The target is a CARD domain-containing protein from Hyloidea, and the sequence used here may be just one domain of it.

Target sequence: MGNKARGELKGFRLQLVERCSEPLIKGLIDELIDEKILSDAEMETIIQGNALRADKCRLLIDIVIGKGDKSCNKLLQKIREKDPALSEDLGITDNPKNNNNSTLDLIGSSEPQSFFMA

The binding site is almost entirely helical. The target's L59, I63 and I65 offer hydrophobic surface around the acidic D62, with G66 close by. Basic R6, K10, R13 and R58 also line the site, as do A41, E42, E44, T45, D55 and the loop residue N50.

The binder is a nanobody of 125 residues, numbered sequentially along its chain and not by an antibody scheme.

Starting design: QVQLVESGGGLVQAGGSLRLACIASGRTSGVKVMAWFRQAPGKEREFVAAIVLETDGEYYGESVKGRFTISRDNAKNTVYLQMNRLKPEDTAVYFCAADSDIVNILRNADAYTFWGQGTQVTVSS

In the binder's CDR2, V52, T55 and Y59 gather around target D62, while E54 forms salt bridges with target R6 and K10. In CDR3, I102 touches target D62 and I63, V103 meets target E42, L106 rests against target L59, and R107 reaches target G49 and N50. Framework K65 pairs with target D55.

All structures and outcomes here are computed predictions, and none has been tested by experiment. Each trial makes substitutions in the best design so far, called the parent, and is judged against it.

Relative to the starting design, is the V52G/Y59M/I102V/R107H variant a tighter or a looser binder?

Prediction: Much looser. The variant cannot be placed reliably on the target, so its contacts are unknown. In the parent, binder V52, Y59 and I102 all touch target D62, and R107 hydrogen bonds to target G49 and N50. Trimming or replacing all four plausibly removes too much support, but no single substitution can be blamed.

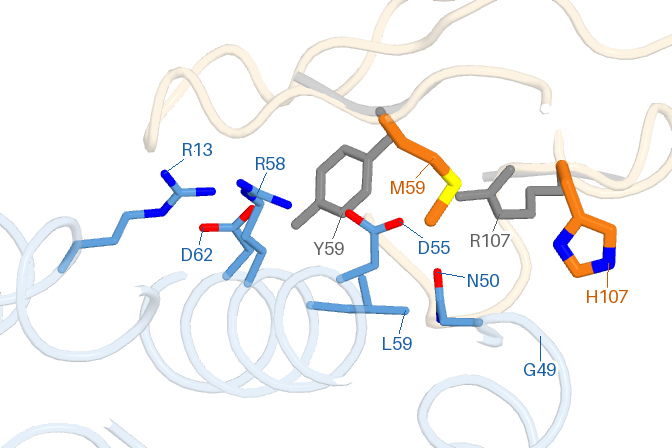
Y59M and R107H laid onto the parent's pose near target G49, N50, R58, L59 and D62, with old side chains in gray, new ones in orange and target residues in blue. The close-ups each come from a single predicted structure, whose polar contacts are dashed; the description keeps to bonds found in a majority of the models.

Is the A109L variant a weaker or stronger partner for the target?

Prediction: Apparently neither. This CDR3 position makes no lasting contact as alanine or leucine, so the added hydrophobic bulk finds no target surface to cover. The binder moves somewhat and its R107 loses the hydrogen bond to target N50, at no evident cost. The parent stays.

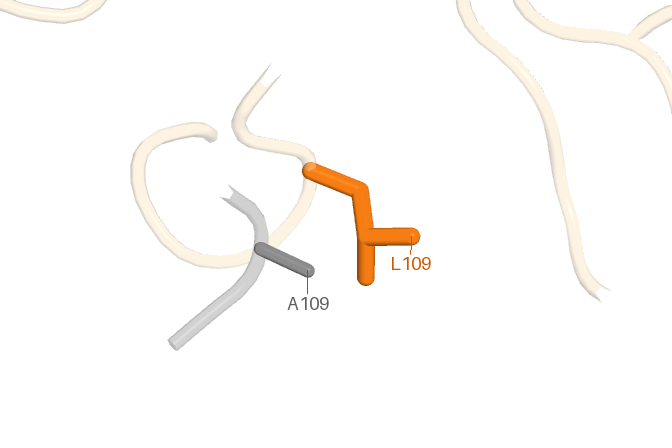
A109L, with no target residue close enough to be drawn.

Suppose you need a binder at least as good as the parent. Does E58D/Y59F clear that bar?

Prediction: Yes, it roughly matches the parent, which is kept. Binder position 58 stays out of steady contact with either acid. Binder Y59 had hydrogen bonded to target D62 and the backbone of R58 and L59. Phenylalanine lacks the hydroxyl and loses those bonds, yet still lies against target R58 and L59. The ring seems to matter more than its hydroxyl.

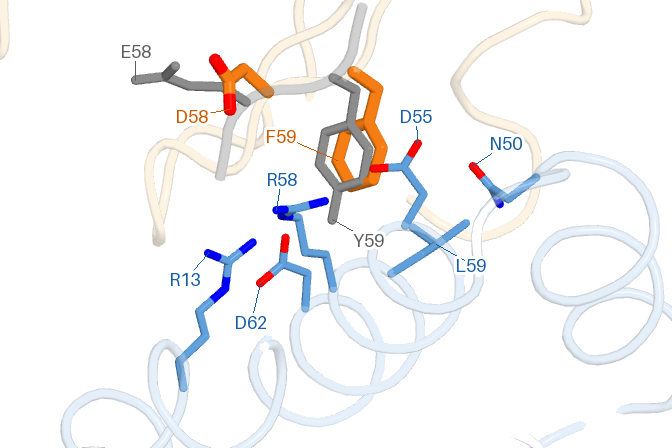
Y59F and E58D, with target D55, R58, L59 and D62.

After Y59H/V103I/N104K/L106F, does the binder hold the target more or less avidly?

Prediction: Less avidly, it seems, and with no dependable binding geometry. In the parent, binder Y59 and L106 both cover target L59, V103 touches target E42, and N104 only grazes target E42 and T45. A more polar ring at 59 and extra bulk in CDR3 could each disturb this fit, but their effects cannot be separated. The variant is dropped.

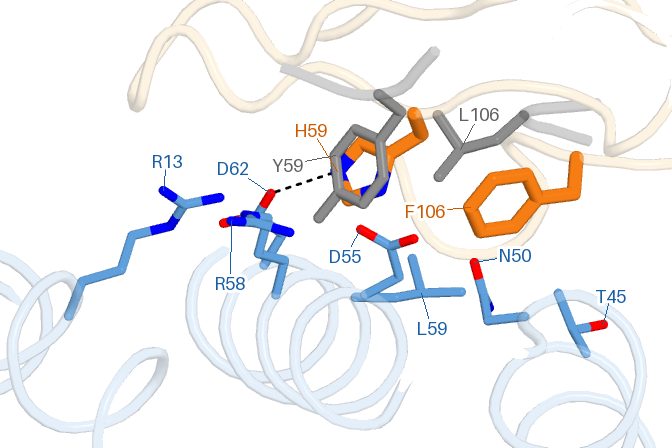
Y59H and L106F, with target T45, R58, L59 and D62.

Does Y59F/N108G make for a tighter or a looser binder than the parent?

Prediction: Tighter, and this variant becomes the parent. Binder F59 again keeps the contact with target R58 and L59 without the hydrogen bonds. Position 108 has no steady contact before or after, yet the binder resettles. Its I105 now meets target L59, its L106 moves from L59 to G49, and its R107 trades hydrogen bonds with G49 and N50 for one with T45.

Since Y59F was neutral alongside E58D, glycine's backbone freedom may be what lets CDR3 find a better fit. N108G is not tested alone, however.

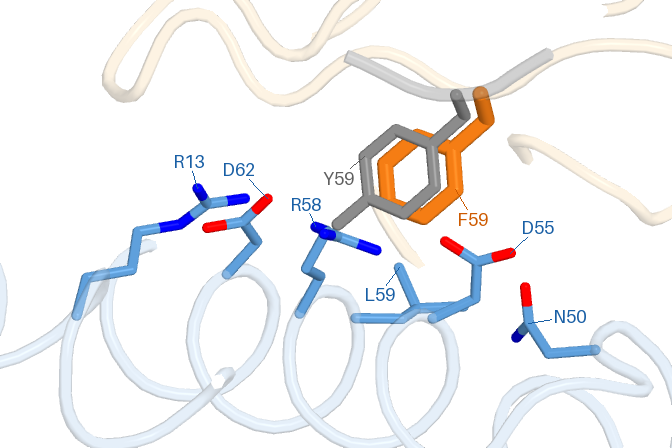
Y59F, with target D55, R58, L59 and D62.

Is the L106I variant a weaker or stronger partner than this new parent?

Prediction: Weaker, it appears, so the leucine stays. Both side chains touch target G49, and the contacts do not explain the difference. Isoleucine branches nearer the backbone, which might suit this part of CDR3 less well.

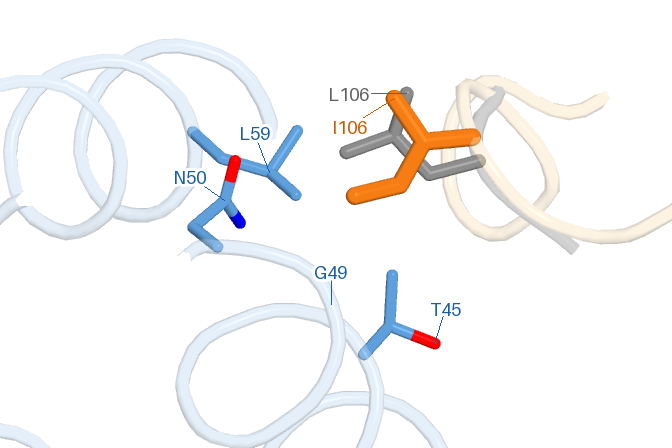
L106I, with target T45, G49, N50 and L59.

If the parent sets the bar, does K32Y clear it?

Prediction: No, it falls short and is set aside. Binder K32, in CDR1, has no steady partner, whereas the tyrosine reaches target P112, near the C-terminus and outside the helical site. An added contact need not improve predicted binding, perhaps especially when it involves a stretch of chain that may be flexible.

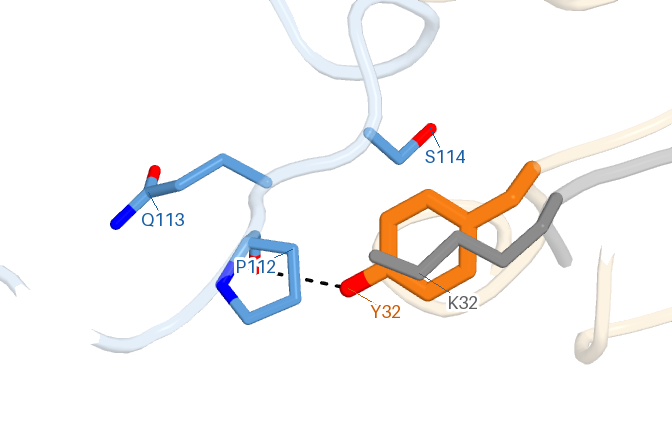
K32Y, with target P112, Q113 and S114.

With T55P, does the binder engage the target more or less avidly?

Prediction: Far less avidly, it seems, and no trustworthy complex emerges. Binder T55 nestles among target R13, D62 and I65 and hydrogen bonds to D62. Proline has neither a hydroxyl nor a backbone NH to offer that carboxylate, and it constrains the loop. Either effect could explain this large, single-substitution loss. T55 is retained.

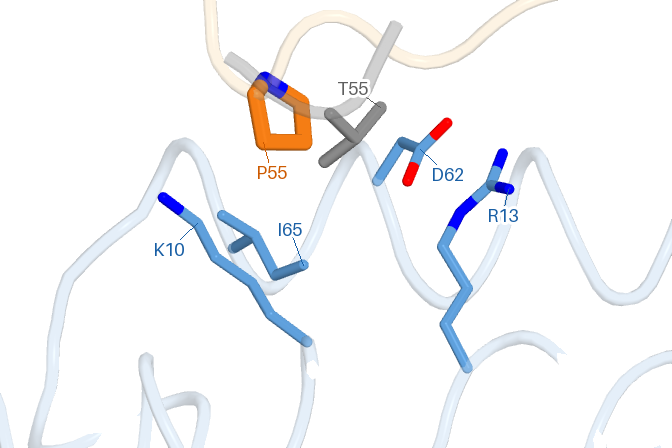
T55P, with target K10, R13, D62 and I65.

Compared with the parent, is the E54Y variant tighter or looser?

Prediction: Much tighter, and it takes over as parent. Binder E54 had a salt bridge with target R6 and touched I65. Tyrosine gives up the bridge but spreads across target D62, I65 and G66, hydrogen bonding to the backbone of D62. Glycine leaves the helix surface open, which probably suits a flat ring. In CDR3, I102 also gains contact with target L59, and V103 with target A41.

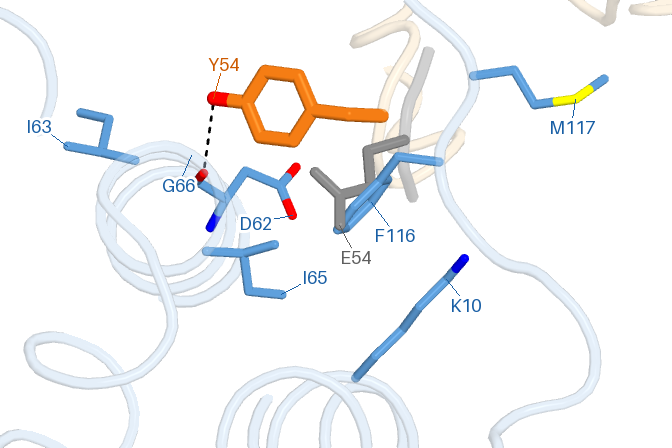
E54Y, with target K10, D62, I65 and G66.

With Y54 in place, does K32Y give a weaker or stronger partner?

Prediction: Weaker, it appears, and the parent is unchanged. Where lysine had no lasting contact, binder Y32 touches target P112 and Q113 and hydrogen bonds to the backbone of P112. The ring again engages the target's tail, and the contacts alone do not show why that should be costly.

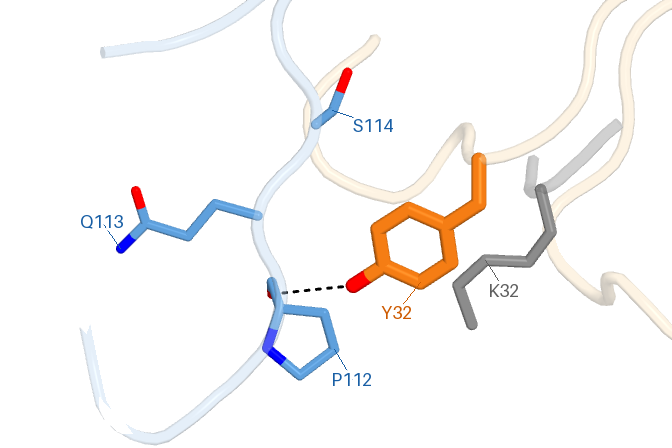
K32Y, with target P112, Q113 and S114.

You still need a binder at least as good as the parent. Does S29A/Y54R/G57S/I105S qualify?

Prediction: No, it falls far short, and its placement on the target is uncertain. Y54R removes the ring from target I65 and G66 and brings positive charge toward target R6 and K10. I105S takes a hydrophobic partner from target L59. Binder G57 only brushes target R13 and D62, and S29 has no steady contact. The changes at 54 and 105 are the likelier culprits, though neither is isolated.

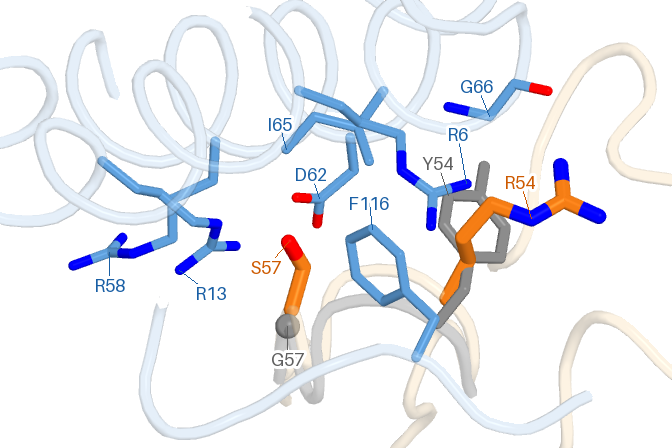
Y54R and G57S laid onto the parent's pose, with target R6, R13, D62, I65 and G66.

After K32Y/Y54E/L106M/Y112N, is the target bound more or less avidly?

Prediction: More avidly, it seems, and all four substitutions are carried forward. The binder reorients, and its Y32 now lies against target I65 and G66, hydrogen bonding to the backbone of D62 and G66. That is much the same patch that Y54 vacates. The restored E54 forms salt bridges with target R6 and K10 and touches I65. Binder M106 covers target L59 where leucine had touched G49, and binder position 112 remains out of steady contact.

Elsewhere, binder T55 swaps target I65 for R13, V103 swaps A41 for T45, and I102 leaves D62. Binder D101 comes near target E42, a potentially repulsive pairing. A reasonable inference is that this arrangement supplies both the aromatic cover and the salt bridges. K32Y alone was unfavorable twice, so its value apparently depends on the accompanying changes.

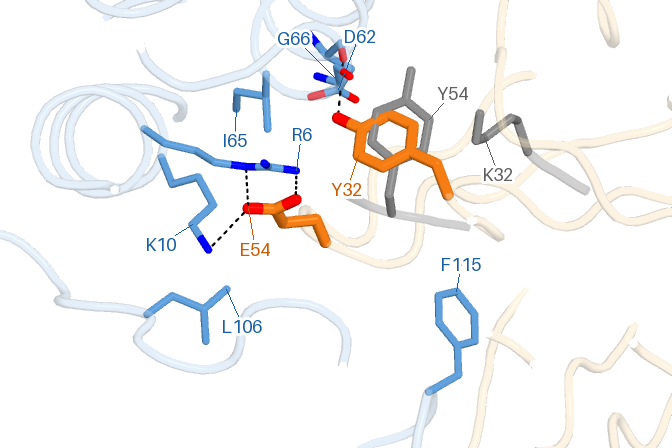
Y54E and K32Y, with target R6, K10, D62, I65 and G66.

Against this parent, is F59I/M106T a tighter or a looser binder?

Prediction: Looser, so it is not kept. Binder I59 loses target R58 and only skims L59, while T106 leaves target L59 and just grazes T45. As the binder shifts, its I102 regains target D62, but its R107 loses a salt bridge with target E44. Both shorter side chains withdraw from the same target leucine, which probably accounts for the decline.

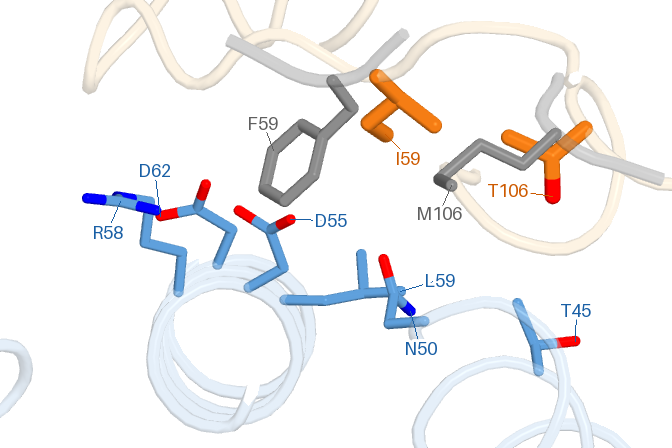
F59I and M106T, with target T45, R58, L59 and D62.

Does F59I on its own make a weaker or stronger partner?

Prediction: Weaker, it appears, and F59 stays. Even with M106 present, isoleucine scarcely reaches target L59 and misses R58. The binder shifts, and its I102 exchanges target L59 for D62. Hydrophobicity alone seems insufficient at binder position 59, where the reach and flat face of a ring look important.

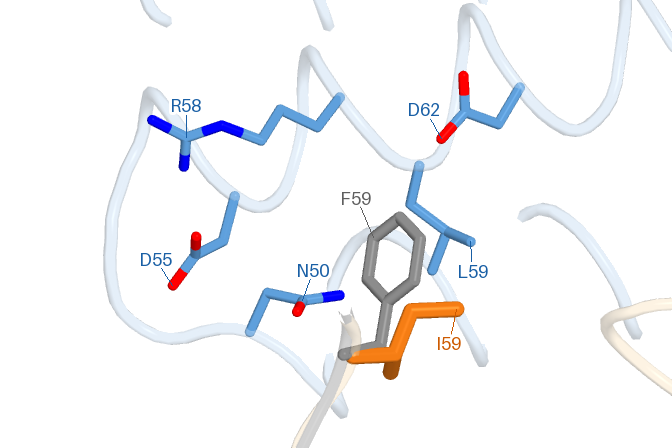
F59I, with target D55, R58, L59 and D62.

Does R27K/V52E/T55A/F59Y meet the standard set by the parent?

Prediction: No, it misses by a wide margin and yields no credible docking arrangement. V52E puts a negative charge where valine touched the acidic target D62, and T55A removes the hydroxyl beside that same residue. These are more suspect than R27K, which has no steady contact to lose, or F59Y, which restores a ring tolerated earlier. The blame cannot be apportioned with certainty.

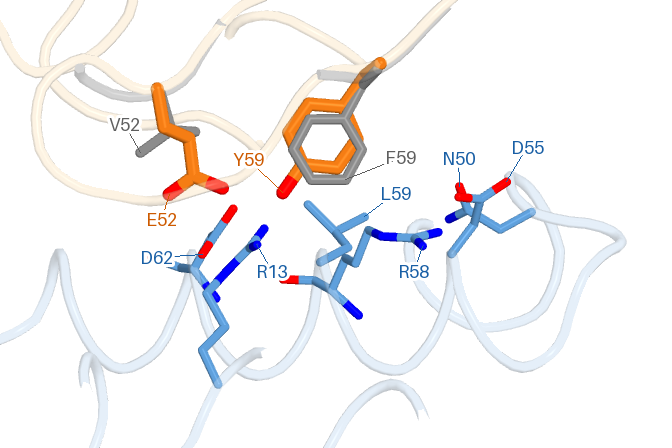
F59Y and V52E laid onto the parent's pose, with target R13, R58, L59 and D62.

The best design overall therefore differs from the start by K32Y/Y59F/L106M/N108G/Y112N, with position 54 back at glutamate. It is predicted to bind far better than the starting design, and its interface is modelled with confidence.

Final design: QVQLVESGGGLVQAGGSLRLACIASGRTSGVYVMAWFRQAPGKEREFVAAIVLETDGEFYGESVKGRFTISRDNAKNTVYLQMNRLKPEDTAVYFCAADSDIVNIMRGADANTFWGQGTQVTVSS

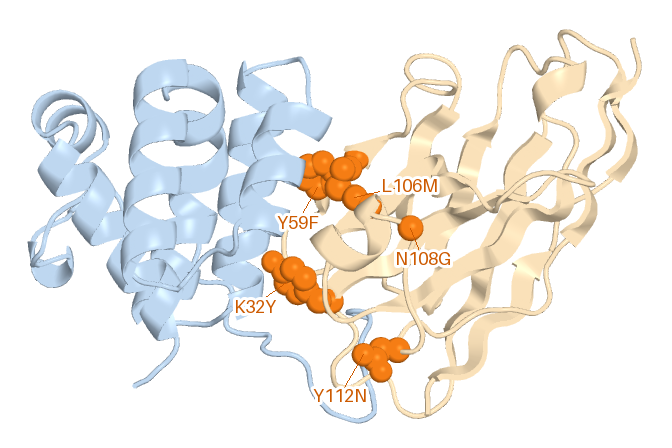
The whole final complex, with the target in pale blue, the binder in pale orange and side chains that differ from the start as orange spheres.

For this target, the predictions favor covering the helix from R58 to G66. Target R58 and L59 suit a phenylalanine or tyrosine at binder position 59, with hydrophobic I102 and M106 closing around L59, and I102 and V103 meeting I63. Target I65 and G66 suit a tyrosine that can also hydrogen bond to the helix backbone, supplied from binder position 54 or, in the right context, 32.

Around that core, the favored design keeps a small hydrophobic V52 and a hydrogen-bonding T55 against target D62. It answers the charged edges with E54 facing target R6 and K10 and R107 facing target E44, and it has glycine at 108.

The predictions argue against proline at binder position 55, isoleucine at 59 or 106, and a tyrosine at 32 that reaches only the target's tail. On weaker evidence from combined substitutions, they also discourage an acid beside target D62, a positive charge near target R6 and K10, and shrinking the side chains that cover target L59.